Designing a nanobody against a Ligilactobacillus phage protein

The chemical problem on this Ligilactobacillus phage protein is a helical surface where aromatic and aliphatic side chains lie among acids and bases. A binder has to cover the greasy parts without stranding charged groups away from water.

Target sequence: MDWEKFFKDVMNWMNAANIMLKNYPIDSAEYWKWVIDTTGRIEKRYDGHPLVVGIMVAIIRYQDEIAQDMIAKKESENAGVGV

Starting nanobody: QVQLQESGGGLVQAGGSLRLSCAASGSDFTIIRMGWYRQAPGKLRELVAAIDFLGGLKYADSVKGRFTISRDNAKNTVYLQMNSLKAEDTAVYYCNARILQGDSLDRYWGQGTQVTVSS

The two are predicted to dock like this:
Amino acid sequence: MDWEKFFKDVMNWMNAANIMLKNYPIDSAEYWKWVIDTTGRIEKRYDGHPLVVGIMVAIIRYQDEIAQDMIAKKESENAGVGV
Amino acid sequence: QVQLQESGGGLVQAGGSLRLSCAASGSDFTIIRMGWYRQAPGKLRELVAAIDFLGGLKYADSVKGRFTISRDNAKNTVYLQMNSLKAEDTAVYYCNARILQGDSLDRYWGQGTQVTVSS
Repeated sequence: MDWEKFFKDVMNWMNAANIMLKNYPIDSAEYWKWVIDTTGRIEKRYDGHPLVVGIMVAIIRYQDEIAQDMIAKKESENAGVGV
Repeated sequence: QVQLQESGGGLVQAGGSLRLSCAASGSDFTIIRMGWYRQAPGKLRELVAAIDFLGGLKYADSVKGRFTISRDNAKNTVYLQMNSLKAEDTAVYYCNARILQGDSLDRYWGQGTQVTVSS
């Protein structure tokens, strides 16, 4: 297992995510299509290594929690008009 | 487009077991995360268990060691095995999923299934 290569892949992924988020909201379909594709490629590159998968799960959960909070905030703002 | 179908609730004695199922149906969708929330009378809805598209698991502290979530990807179905049930587990259980379909990413909720644990 080449851990230096893996953590470079994680760093590169995080930097690419910052670029994607400049163009697409974190709760958008466009962002999550990219997330699914790119994290799936990392998982396959390392043959589903349990620690690699565990790290990618943590990153995805963090991103998903932010997206869920954004969706909940939008729903609360819309409910204020009674429609 | 996507529909969630829940099953498996009911009445059970304390210490008993139940298994809940939730199947997602529709065309050309990807499940990002799927799981179960529950709501008891007078309480806020709370997460019970969830599984994501990489197989990552999350459980509420109150159910760890007693409940197990699992997934059948071929059937787009998640299962919640509930063992060692307690009166405190009595609630309406809701299936929930975040689903990507075409250019839409939405949250879906089941209708809820009652779980009642008697002494």

Numbering runs sequentially along each chain, not by an antibody scheme. All structures and outcomes here come from computational prediction, not measurement. Each step makes substitutions in the reference, meaning the best nanobody so far, and they carry forward only if the variant improves on it.

Step 1, Asp103Phe with Ser104Leu in CDR3, is predicted to bind more weakly. Asp103 forms a salt bridge with target Lys33, whereas phenylalanine only grazes target Ala29, as position 104 does before and after. The pair seems to give up a charge interaction while burying little new surface.

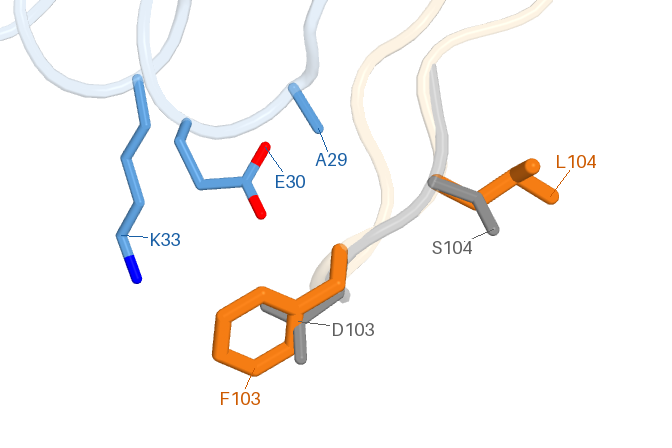
Asp103Phe and Ser104Leu near target Ala29 and Lys33, with old side chains gray, new ones orange and target residues blue. Here and below, any dashes link polar atoms that lie close in one sampled model; the description keeps to bonds found in a majority of the models.

Step 2 combines Leu54Asn in CDR2 with Gly102Val in CDR3, and the calculation strongly disfavors it. Leu54 normally rests against target Met56, Val57 and Ile60, and the Gly102 backbone hydrogen bonds to target Lys33. The variant cannot be placed reliably. A polar amide probably suits that greasy patch poorly, though the valine may also contribute.

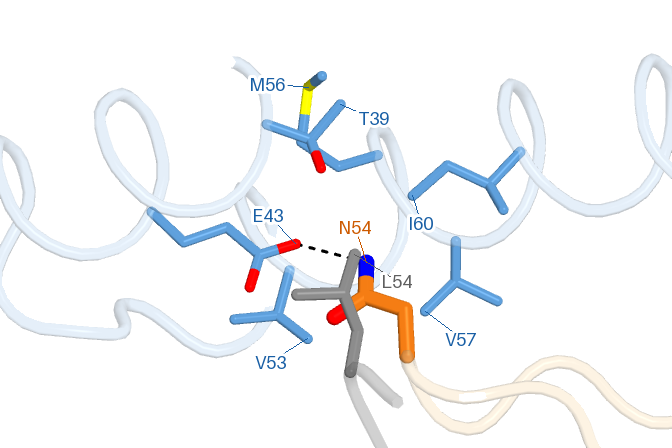
Leu54Asn beside target Met56, Val57 and Ile60.

Step 3, Phe53Leu in CDR2, comes out far behind in the prediction. The ring lies against target Ile36 and Ile60, and with leucine no dependable binding mode emerges. This lone substitution suggests that hydrophobicity is not enough here, and that the ring's size or flat shape matters.

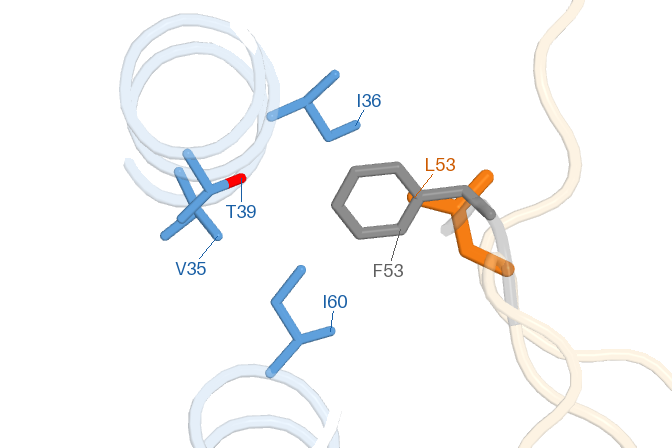
Phe53Leu with target Val35, Ile36, Thr39 and Ile60.

In step 4, Asp103Val and Arg107Ser make binding much less likely, by the model. Both CDR3 salt bridges lose their charged side chain: Asp103 to target Lys33, and Arg107 to target Glu75. The arginine also supplies a hydrogen bond to target Gln68. The variant's placement is uncertain, and the two losses cannot be weighed separately.

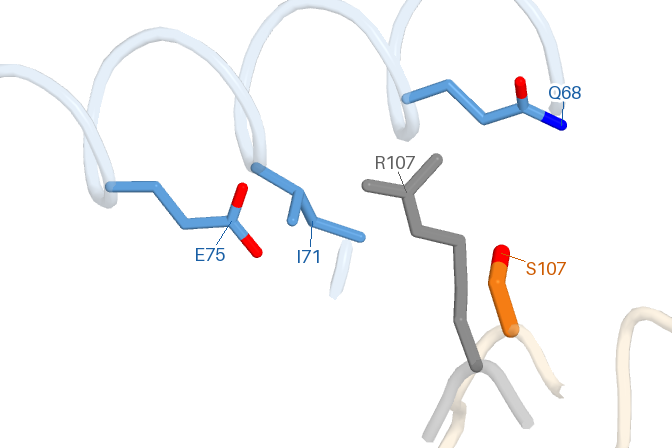
Arg107Ser near target Gln68, Ile71 and Glu75.

Step 5, Asp52Thr in CDR2 with Arg98Tyr in CDR3, is predicted to bind more tightly. Asp52 only brushes target Val57, while threonine settles against target Asp64. Position 98 gives up a salt bridge with target Asp64 and contact with target Gln68, and lies on target Ile71 instead. Elsewhere, binder Arg33 gains packing with target Asp64 and Gln68, and binder Phe53 reaches target Trp32, while binder Lys58 leaves target Arg61. Removing an acid near target Asp64 plausibly helps, but either substitution could be responsible. Both enter the reference.

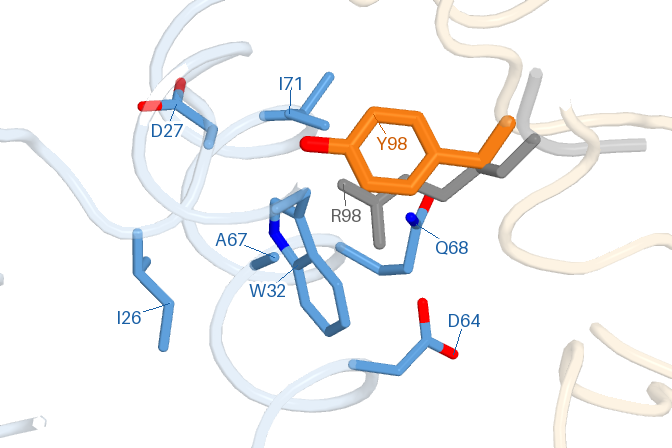
Arg98Tyr among target Asp27, Asp64, Gln68 and Ile71.

Step 6 pairs Thr52Val with Gly55Leu and is predicted to destabilize the complex severely. In the reference, Thr52 meets target Asp64 and Gly55 skims target Val57; the variant has no trustworthy geometry. Valine lacks a hydroxyl to offer the acid, and leucine may crowd CDR2 or restrict its backbone.

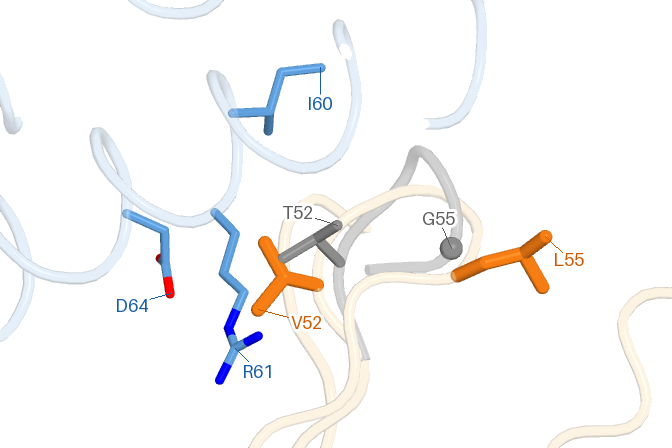
Thr52Val and Gly55Leu near target Ile60, Arg61 and Asp64.

Step 7, Lys58Thr in CDR2, is favored by the calculation. In the current reference the lysine forms a salt bridge with target Glu65, and threonine trades this for a hydrogen bond to target Arg61. Binder Leu105 also loses contact with target Asp27. A short, neutral hydroxyl probably makes a better neighbor for the arginine than another positive charge does, even at the cost of a salt bridge. Thr58 is kept.

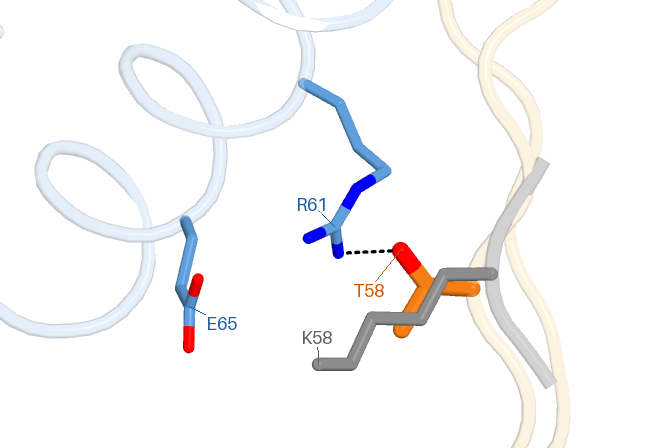
Lys58Thr with target Arg61 and Glu65.

Step 8, Thr30Leu in CDR1 with Tyr98Asp, falls far behind in the prediction. Leucine improves on threonine's faint contact with target Ile36. Position 98, however, loses target Ile71 and a hydrogen bond to the backbone of target Asp27. The aspartate bonds to target Gln68 but sits close to target Asp64, so repulsion is a likely cost.

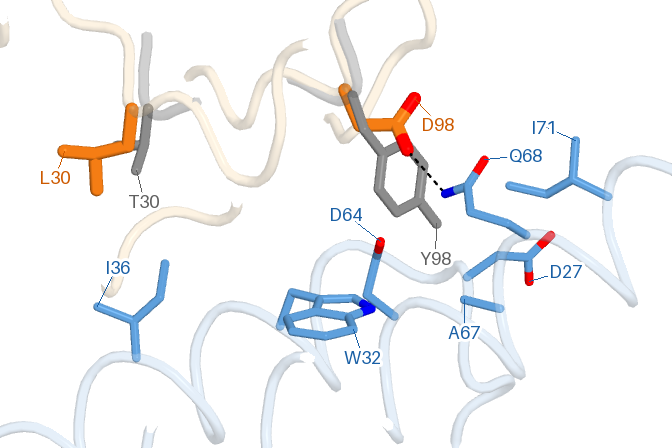
Tyr98Asp and Thr30Leu with target Asp27, Ile36, Asp64 and Gln68.

With Leu105Phe and Arg107Thr, step 9 is expected to bind much more weakly. Phenylalanine retains leucine's contacts with target Ser28, Ala29 and Trp32 and adds target Asp27 and Ile71. Threonine stays against target Ile71 but loses the salt bridge to target Glu75, and binder Tyr98 loses its bond to the target backbone. More contact need not mean a better interface, perhaps because the lost polar interactions are worth more.

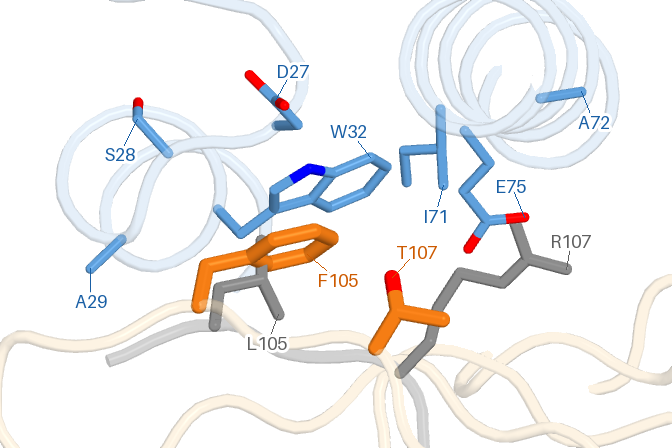
Leu105Phe and Arg107Thr near target Ala29, Trp32, Ile71 and Glu75.

Step 10, Thr52Arg with Ser104Leu, is disfavored by the calculation. Arginine keeps the contact with target Asp64, adds a salt bridge to it and reaches target Arg61, while position 104 stays peripheral. But binder Phe53 loses target Val35, and binder Leu54 loses target Met56 and Val57. The long side chain may lever CDR2 off the hydrophobic patch.

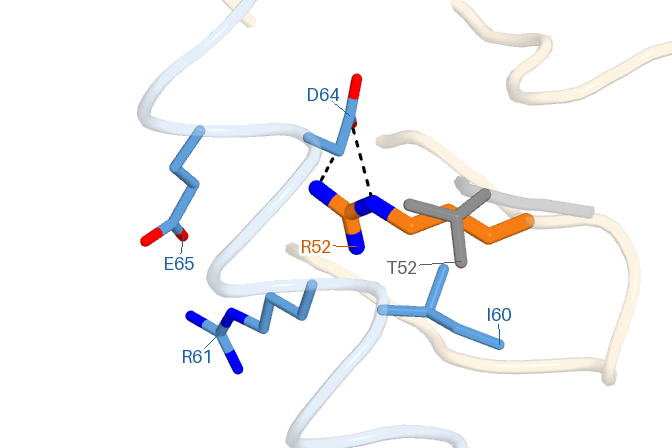
Thr52Arg beside target Arg61 and Asp64.

Step 11 brings Phe53Met and Arg107Ser, and the model finds binding far less likely. The reference ring spans target Trp32, Val35, Ile36 and Ile60, and Arg107 engages target Ile71 and Glu75. No reliable complex emerges, but flexible methionine and short serine presumably replace those interactions poorly.

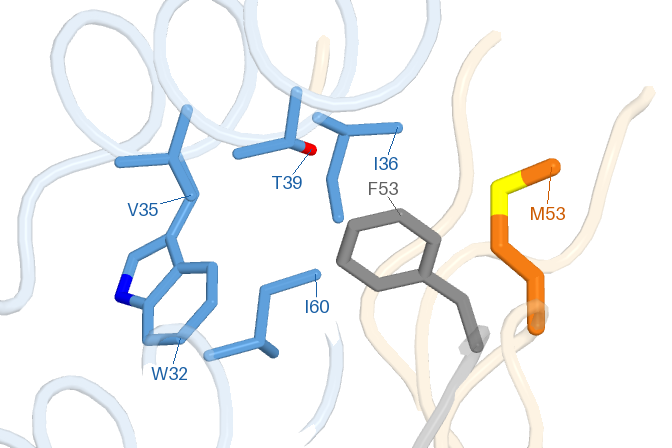
Phe53Met among target Trp32, Val35, Ile36 and Ile60.

In step 12, Leu100His and Arg107Lys are predicted to destabilize the complex greatly. Leu100, in CDR3, normally lies against target Ala29 and Lys33; the variant's contacts are too uncertain to read. Histidine may be too polar there, or lysine may lack the reach and geometry that arginine offers target Glu75.

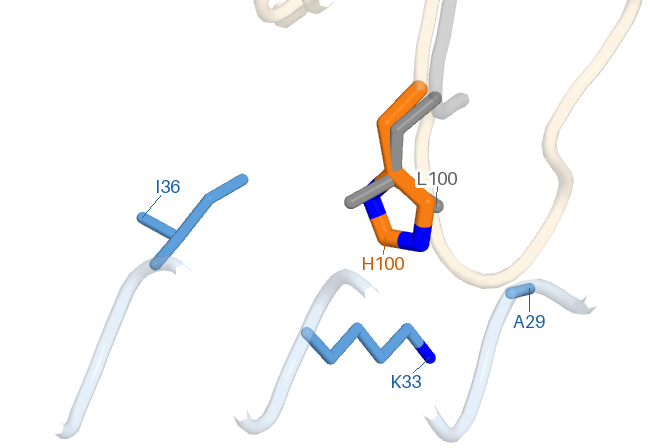
Leu100His, overlaid on the reference pose, near target Ala29, Lys33 and Ile36.

Step 13, Thr52Arg with Phe53Glu, is heavily disfavored in the prediction. It puts charges in place of both the threonine beside target Asp64 and the ring on the hydrophobic patch, and yields no credible placement. Burying a carboxylate among the target's isoleucines would probably be costly.

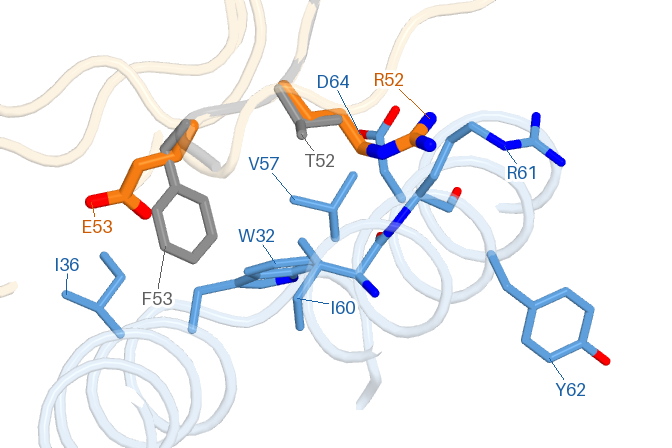
Thr52Arg and Phe53Glu, overlaid on the reference pose, with target Trp32, Ile36, Ile60 and Asp64.

Step 14, Tyr98Arg with Gly102Asn, comes out ahead in the prediction. The restored arginine keeps tyrosine's contact with target Ile71 and its hydrogen bond to the target Asp27 backbone, and also lies against that aspartate. This differs from its original pairing with target Asp64, so a residue's role can depend on its neighbors. Asn102 loses glycine's backbone bond to target Lys33 and finds no consistent partner, and binder Arg33 loses a hydrogen bond to target Gln68. The contacts do not clearly explain the gain or show which substitution provides it. Both are carried forward.

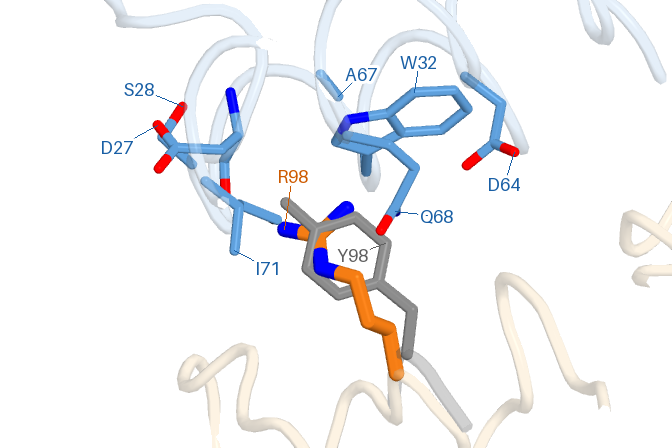
Tyr98Arg among target Asp27, Trp32, Asp64 and Ile71.

Step 15, Phe53Ile with Leu54Tyr, is predicted to bind far more weakly. Of the ring's partners, isoleucine keeps only target Ile36, while tyrosine holds target Val57 and Ile60 but loses Met56. The bond from binder Thr58 to target Arg61 also goes. Swapping the aromatic and aliphatic positions apparently spoils the fit.

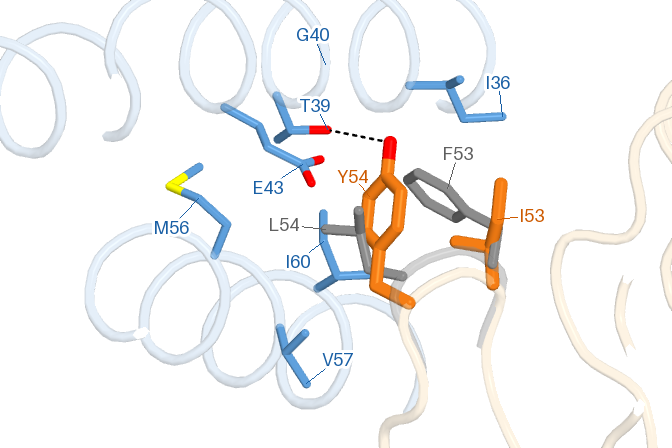
Leu54Tyr and Phe53Ile with target Ile36, Met56, Val57 and Ile60.

Leu57Tyr and Leu100Gln leave step 16 far behind in the calculation. Position 57 in CDR2 only brushes target Arg61 either way, while glutamine turns leucine's packing with target Ala29 and Lys33 into glancing contact. Binder Thr58 loses its hydrogen bond, and binder Arg98 its packing with target Asp27. Looser contact in both loops may account for the result.

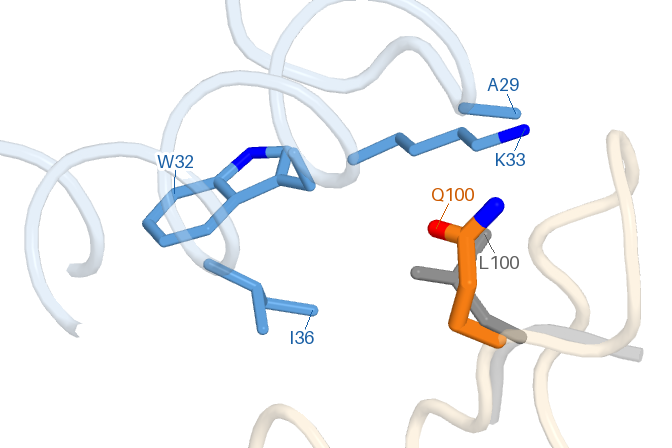
Leu100Gln near target Ala29, Trp32, Lys33 and Ile36.

Step 17, Leu57Phe with Leu100Asn, is much less likely to bind, by the model. Phe57 remains marginal, asparagine scarcely reaches target Ala29 and Lys33, and binder Thr58 again loses target Arg61. An amide may be a poor replacement for Leu100, but both amide variants also carry a ring at 57, which could share the blame.

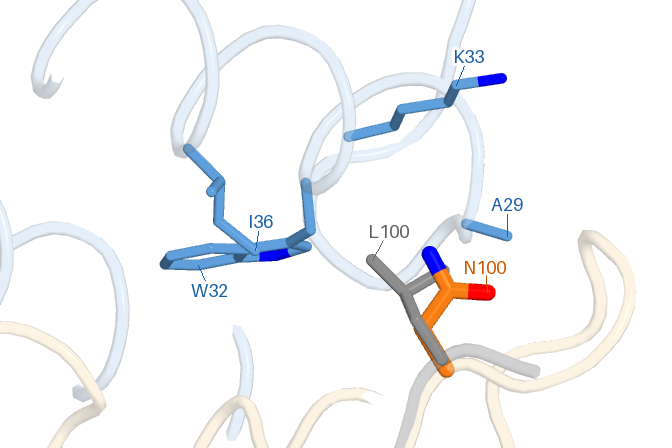
Leu100Asn near target Ala29, Trp32, Lys33 and Ile36.

Step 18, Leu100Ile with Asp103Leu, is predicted to weaken binding sharply. Isoleucine keeps target Ala29 and Lys33 and adds target Trp32, but Leu103 forfeits the salt bridge to target Lys33. Binder Thr58 and Arg98 also lose contacts. Since packing at 100 survives, the missing charge is a reasonable suspect.

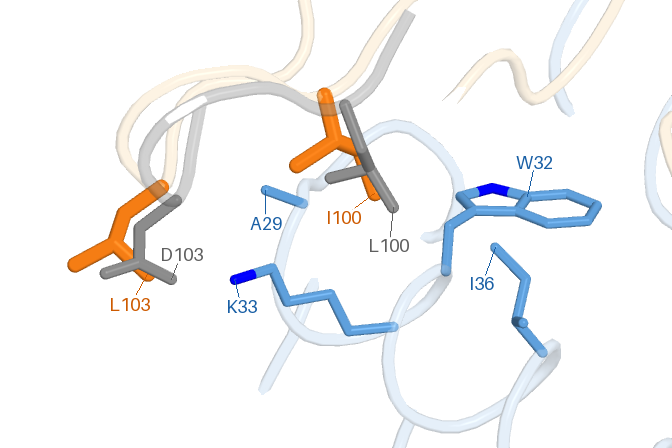
Leu100Ile and Asp103Leu with target Ala29, Trp32 and Lys33.

The best design overall is the reference from step 14, predicted to bind far more tightly than the start, with a confidently modelled interface. It carries Asp52Thr, Lys58Thr and Gly102Asn, with position 98 back at arginine.

Final nanobody: QVQLQESGGGLVQAGGSLRLSCAASGSDFTIIRMGWYRQAPGKLRELVAAITFLGGLTYADSVKGRFTISRDNAKNTVYLQMNSLKAEDTAVYYCNARILQNDSLDRYWGQGTQVTVSS

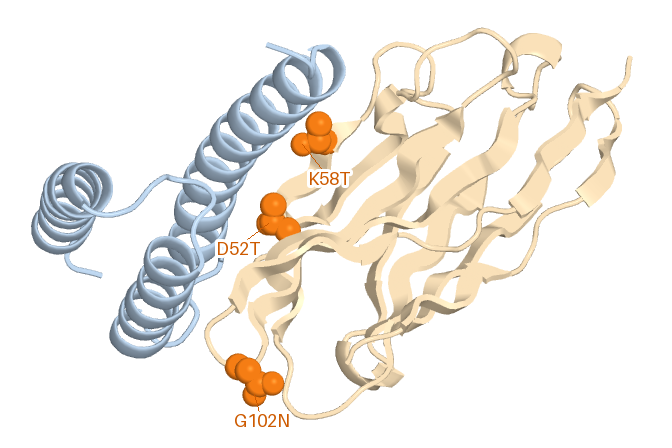
The final complex, with the target pale blue, the nanobody pale orange and side chains that differ from the start as orange spheres.

For this target, the predictions favor a closely fitted hydrophobic center. Binder Phe53 covers target Trp32, Val35, Ile36 and Ile60, supported by aliphatic side chains at binder Ile32, Leu54, Leu100 and Leu105. Around it they favor complementary charges, with binder Arg33, Asp103 and Arg107 facing target Asp64, Lys33 and Glu75, respectively. Small hydroxyl side chains suit binder positions 52 and 58, and arginine or tyrosine at 98 can reach both target Ile71 and the target Asp27 backbone.

The calculations disfavor replacing the ring at binder position 53, along with variants that put polar groups at 54 or 100, an acid at 98 or bulk at 52, or that remove the charges at 103 and 107. Only the preferences for Phe53 and Thr58 rest on single substitutions, so treat the others as more tentative.